The target is a ribbon-helix-helix protein of the copG family from the Terrabacteria group, a family best known for small DNA-binding regulators. The sequence used here may be only one domain of it.

Target sequence: MATMTIRMPDEDAELVRRFASFEGVTISAFARSAILEKIEDTHDLQALRQAIADDSGERFSIDEVLSELR

The starting design is a minibinder of 91 residues.

Starting design: RVKVRINPEGTEILALVIYPKSASPGERARLLLEGLARVNAVVADRYGPLTDANLEGIWREATVRKANVSPSEKAFIIELSFDTARRILRQ

Every structure and every binding outcome below is computed, not measured, and should be read as a prediction.

The starting design meets the target along two kinds of surface. The first is acidic: on strand 1 of the binder, R1, K3 and R5 form salt bridges (close pairs of opposite charges) with the target's E40, D41 and D44. On strand 2, L16 lies against D44 and L48, and I18 against D44. The second is nonpolar: on helix 1, P25 and R28 cover the target's L69, while L32 and L36 sit over I62, with L32 also reaching V65 and L66. W59 on helix 2 touches I62, D63 and L66 and hydrogen-bonds to D63. Strand 3 runs beside the target's loop, where the backbone of V64 pairs with that of F60, R65 bridges to D55, close to the like-charged R59, and K66 bridges to E68. V69 meets A47. On strand 4, F76 rests on V65 and L69, I77 on L48, and E79 bridges to R59.

## Mutant 1: L32R + F76Y + E79W

Following L32R + F76Y + E79W, the predicted binder–target complex shows severely impaired binding, and the incumbent stays. In the incumbent, L32 covers I62, V65 and L66, F76 covers V65 and L69, and E79 pairs with R59. The mutant yields no reliable placement on the target, so its new contacts cannot be read. A likely contributor is the charge that R32 brings to a nonpolar patch, though the three substitutions are not separated.

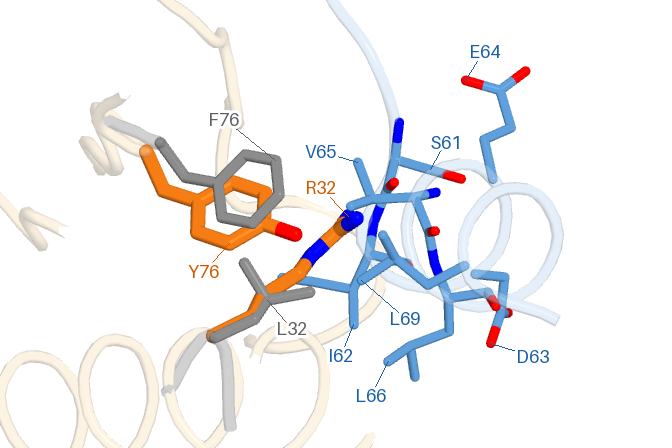
L32R and F76Y, with the new side chains in orange, the old in gray and target residues including I62, V65, L66 and L69 in blue; the mutant is laid onto the earlier design's pose. Only one of the repeated predictions is pictured each time, with dashes for its possible hydrogen bonds; the description keeps to bonds found in a majority of the models.

## Mutant 2: L16M + R28K

If L16M + R28K is tested, it should come out ahead of the incumbent, according to the model; it becomes the new incumbent. On strand 2, M16 keeps L48 and exchanges D44 for A47. On helix 1, K28 still lies against L69, and R5 now reaches L48. The gain may reflect M16 resting on nonpolar A47 rather than acidic D44, but R28K is not tested apart from it.

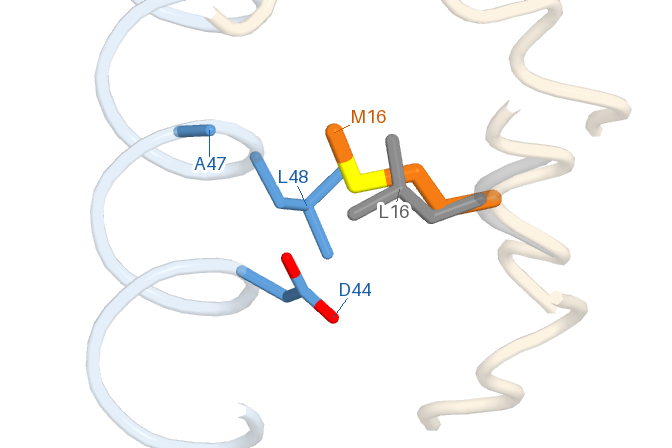
L16M beside target residues D44, A47 and L48.

## Mutant 3: R1E + R65H

The R1E + R65H variant will presumably show much weaker predicted binding than the incumbent, which is retained. R1, at the start of strand 1, pairs with E40 and D44; E1 holds no lasting contact. On strand 3, H65 replaces R65's salt bridge to D55 with a hydrogen bond and leaves I52. R5 now bridges to D41 and D44, but K3 loses its bridges to E40 and D41. Negative E1 probably suits this acidic surface poorly; the share due to R65H is unknown.

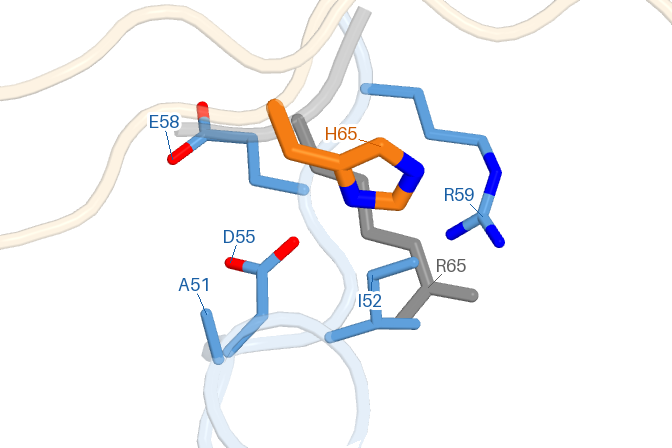
R65H beside target residues A51, I52, D55, E58 and R59.

## Mutant 4: R5E + P25E

The predicted effect of R5E + P25E on binding is negative, and the incumbent stays. In the middle of strand 1, R5 lies against L48; E5 gives that up for a salt bridge with the target's R49. On helix 1, E25 touches L69 just as P25 does. M16 also gains D44, and the backbone of V69 gains a hydrogen bond to H43. These additions do not offset the loss, perhaps because both substitutions put a negative charge beside a nonpolar leucine.

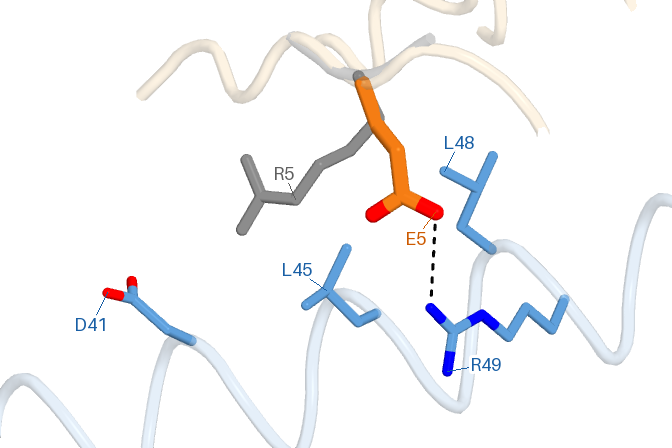
R5E beside target residues D41, L45, L48 and R49.

## Mutant 5: L14V + I18M

Given L14V + I18M, the model expects binding that is diminished, so the incumbent is kept. Both residues are on strand 2. L14 only grazes L48 and I52, and the shorter V14 grazes L48 alone. M18 lies against D44 as I18 does. On strand 3, A67 gains A51, while T63 loses R59 and R65 loses I52. These shifts are small and do not clearly explain the result.

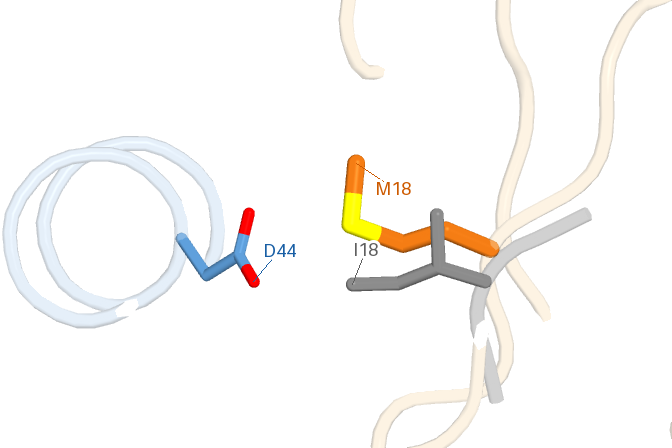
I18M beside target residue D44.

## Mutant 6: K28P + L32V + V64A

It is binding to the target that is assessed for the K28P + L32V + V64A variant; by prediction, it binds far less strongly than the incumbent, which remains in place. K28 and L32 belong to helix 1, over L69 and over I62, V65 and L66 respectively. V64, on strand 3, touches F60, I62 and V65 and pairs with F60 through its backbone. No trustworthy pose emerges for the mutant. V32 and A64 are smaller and can cover less nonpolar surface, which may contribute, but K28P cannot be excluded as the cause.

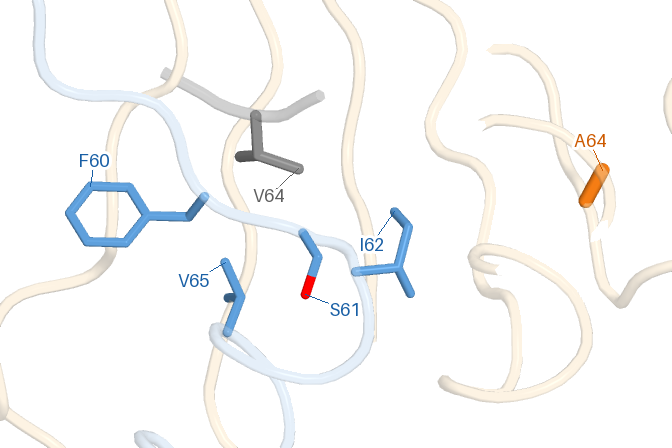
V64A beside target residues F60, S61, I62 and V65, with the mutant laid onto the earlier design's pose.

## Mutant 7: I18L + A29I

Following I18L + A29I, the predicted complex shows impaired binding, and the incumbent carries on. L18, on strand 2, makes only light contact with D44. On helix 1, A29 merely brushes L66 and L69, whereas I29 lies firmly against both. Elsewhere P25 leaves L69, R5 leaves L48, and the salt bridge to D41 passes from K3 to R5. A67 gains A51. The larger I29 may crowd its neighbors, so that its own added contact brings no net benefit.

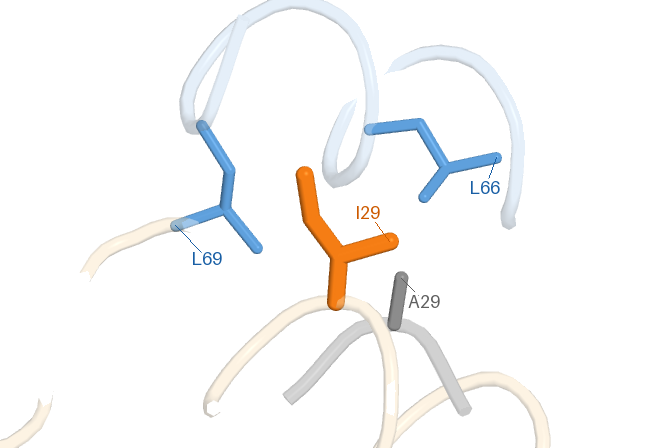
A29I beside target residues L66 and L69.

## Mutant 8: R5Y + I18L + R65Q

If R5Y + I18L + R65Q is tested, it should come out ahead of the incumbent, as modelled, and it takes over that role. Y5 keeps R5's place against L48. L18 lightly touches H43, D44 and A47. Q65 gives up the salt bridge to D55 but still touches D55 and R59, and its side chain hydrogen-bonds to the backbone of A51. R1 and M16 both gain D44, and A67 gains A51. The aromatic ring of Y5 plausibly suits nonpolar L48, although the three substitutions arrive together.

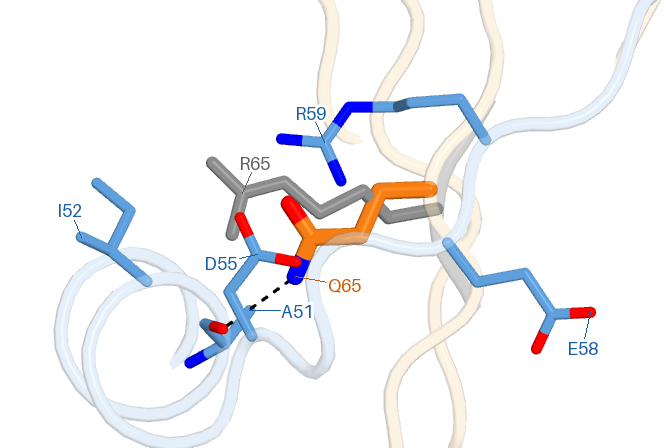
R65Q beside target residues A51, I52, D55, E58 and R59.

## Mutant 9: K28R + E79R

The K28R + E79R variant will presumably show stronger predicted binding than the incumbent, and it replaces it. K28R restores the starting residue on helix 1, still against L69. On strand 4, E79 forms a salt bridge with the target's R59; R79 instead lies against R59 with a like charge. Y5 gains L45 and A29 gains L69, while I78 loses I62. The contacts do not readily explain the gain, since a favorable charge pair gives way to an unfavorable one.

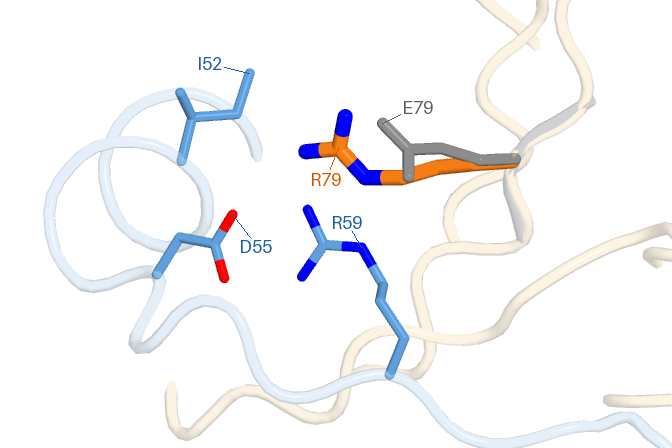
E79R beside target residues I52, D55 and R59.

## Mutant 10: A67G + R79L

The predicted effect of A67G + R79L on binding is negative, so the incumbent is unchanged. On strand 3, A67 sits on A51, whereas G67 only skims A51 and D54. On strand 4, L79 keeps little of R79's contact with R59. The backbone of N68 gains a hydrogen bond to D54, and Y5 loses L45. Both new side chains are smaller, and the thinner contact they leave is a likely, though unseparated, cause.

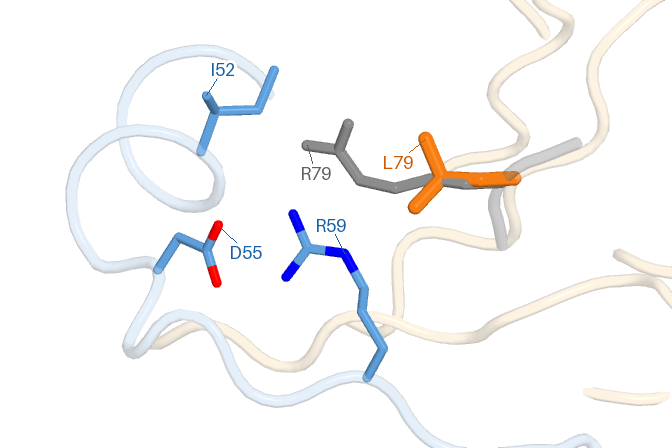
R79L beside target residues I52, D55 and R59.

## Mutant 11: A29Y + Q65K

Given A29Y + Q65K, the model expects binding that is diminished, and the incumbent holds. Y29 reaches L66, L69 and R70 and hydrogen-bonds to R70. The side chain of K65 hydrogen-bonds to the backbone of A51 and D54 but no longer lies against D55. L14, L18 and L33 gain L48, D44 and L66 respectively, while R1 loses D44, L32 loses I62 and A67 loses A51. Y29 is much larger than alanine and may disturb the surrounding fit despite its new contacts.

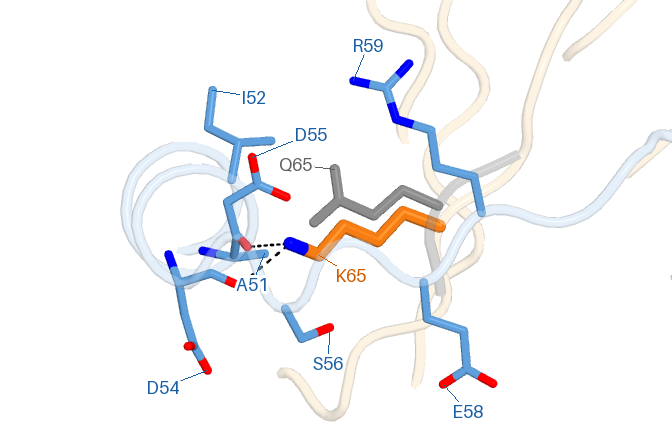
Q65K beside target residues including A51, D54, D55 and R59.

## Mutant 12: L18V + P25K + K66R

It is binding to the target that is assessed for the L18V + P25K + K66R variant; it is predicted to bind about as strongly as the incumbent, which is retained. V18 grazes only D44. K25 still rests on L69, and R66 keeps both K66's contact with F60 and its salt bridge to E68. V64 loses I62, A67 loses A51, and E73 loses its hydrogen bond to H43. The positive charge preserved at position 66 may help explain the small net effect.

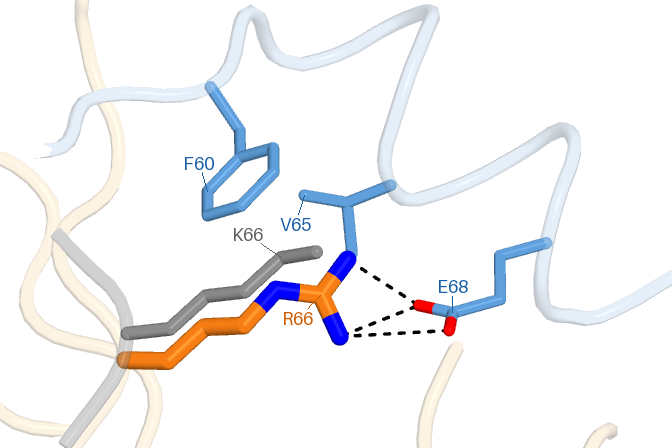
K66R beside target residues F60, V65 and E68.

## Mutant 13: Y5E + N68D + V69I

Following Y5E + N68D + V69I, the predicted complex shows impaired binding, and the incumbent stays. E5 keeps L48, loses L45 and forms a salt bridge with R49. On strand 3, D68 has no lasting contact, and I69 only skims A47 and A51, where V69 sits squarely on A47. L14 gains I52 and R79 bridges to D55, but K3 loses its bridges to E40 and D44, and A29 loses L69. Negative E5 near the target's acidic residues is a plausible liability.

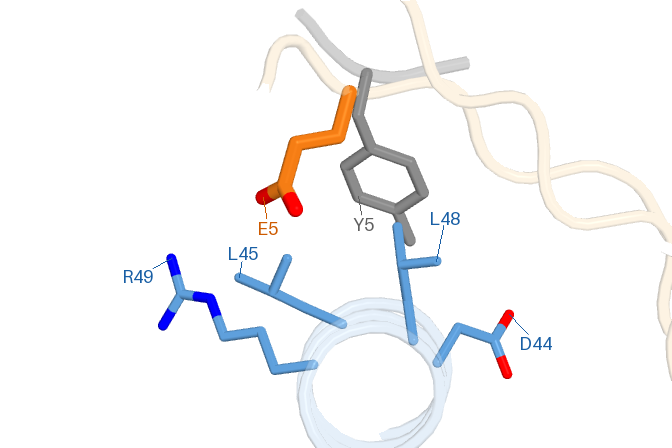
Y5E beside target residues D44, L45, L48 and R49.

## Mutant 14: W59E + F76S

If W59E + F76S is tested, it should come out roughly level with the incumbent, by the model's estimate; the incumbent is kept. W59 covers I62, D63 and L66 and hydrogen-bonds to D63. E59 retains only I62 and brings a like charge close to D63. S76 loses F76's contacts with V65 and L69. L36 also leaves I62, while I78 gains it. So much lost contact would suggest a penalty, and the contacts do not explain why none is predicted.

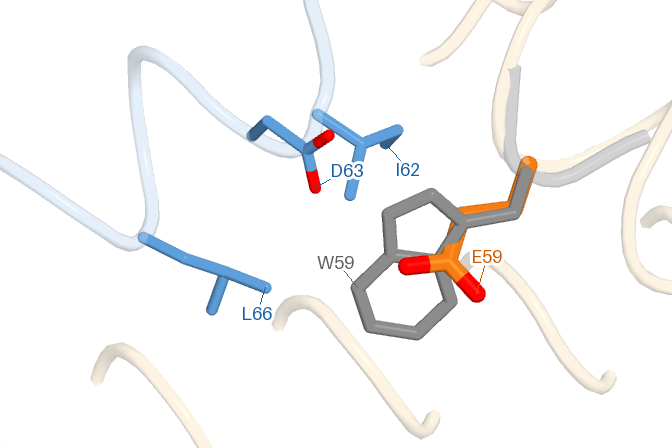
W59E beside target residues I62, D63 and L66.

## Mutant 15: R1A + P25E + L36T

The R1A + P25E + L36T variant will presumably show far weaker predicted binding than the incumbent, which remains. R1 touches E40 and D44, bridges to both and hydrogen-bonds to H43; P25 covers L69 and L36 covers I62. The mutant gives no dependable pose. A1 lacks the positive charge that answers E40 and D44, a likely contributor, but the three substitutions are not resolved.

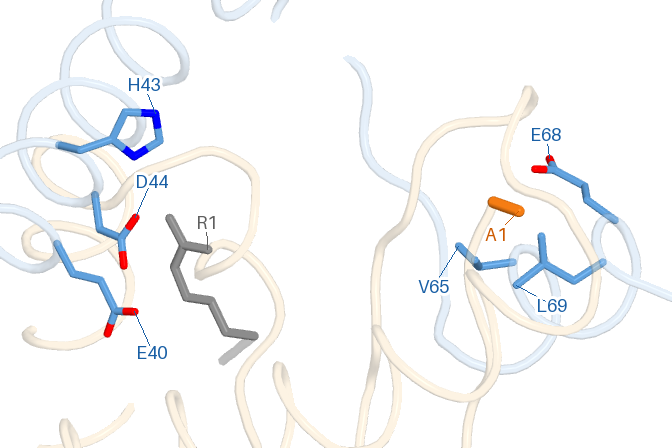
R1A beside target residues including E40, H43 and D44, with the mutant laid onto the earlier design's pose.

## Mutant 16: Y5K + Q65G

The predicted effect of Y5K + Q65G on binding is strongly negative, and the incumbent stands. K5 barely meets L48 and loses L45. G65 loses the hydrogen bond to A51's backbone and the contact with D55, only grazing E58 and R59. K3 loses its bridge to E40, and A29 and F76 both leave L69. Losing the aromatic ring at 5 and the polar side chain at 65 fits this result, though their shares are unknown.

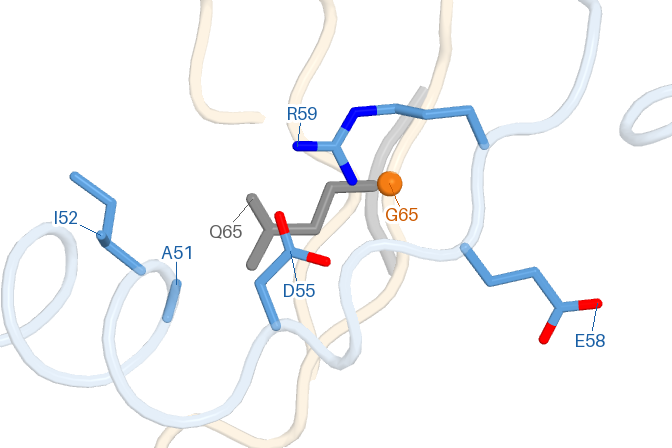
Q65G beside target residues A51, I52, D55, E58 and R59.

## The final design

The overall best is the K28R + E79R mutant. It differs from the starting design by R5Y, L16M, I18L, R65Q and E79R, and its predicted binding is far stronger.

Final design: RVKVYINPEGTEILAMVLYPKSASPGERARLLLEGLARVNAVVADRYGPLTDANLEGIWREATVQKANVSPSEKAFIIRLSFDTARRILRQ

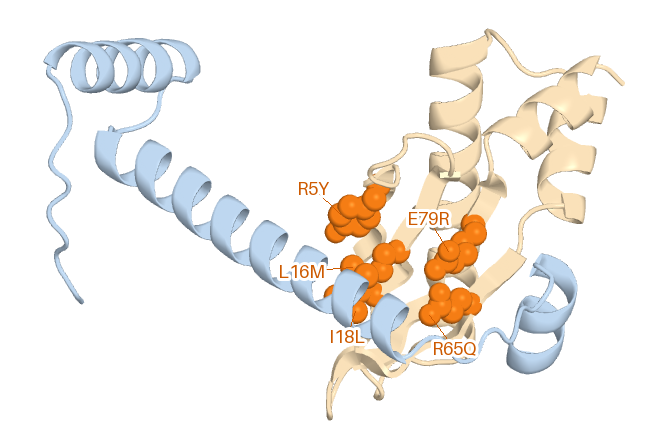
The whole final complex, with the target in pale blue, the binder in pale orange and the side chains that differ from the start as orange spheres.

## What this target wants from a binder

The predictions favor positive charge opposite the target's E40, D41 and D44. R1 and K3 supply it, and both mutants that replace R1 fall far behind, though always with other substitutions. Position 5, beside L45 and L48, favors an aromatic side chain: tyrosine arrives in an improved mutant, while glutamate, twice, and lysine appear in weaker ones. M16 suits the neighboring A47 and L48.

Over I62, V65, L66 and L69, the predictions favor nonpolar cover from helix 1. L32 is best left alone, since arginine and valine there both occur in mutants without a reliable pose. Position 29 favors a small residue, as isoleucine and tyrosine add contacts yet accompany losses. At 25, proline or lysine is acceptable, but glutamate appears only in weaker mutants. W59 and F76 look less critical than their contacts suggest.

Along the loop and its flank, glutamine at 65 is favored over histidine, lysine or glycine, and a positive residue at 66 answers E68. Arginine at 79 is favored without a clear contact-based reason. The main things to avoid are negative charge near the acidic patch, charge at position 32 and bulk at 29. Because every mutant combines substitutions, these remain tendencies, not isolated effects.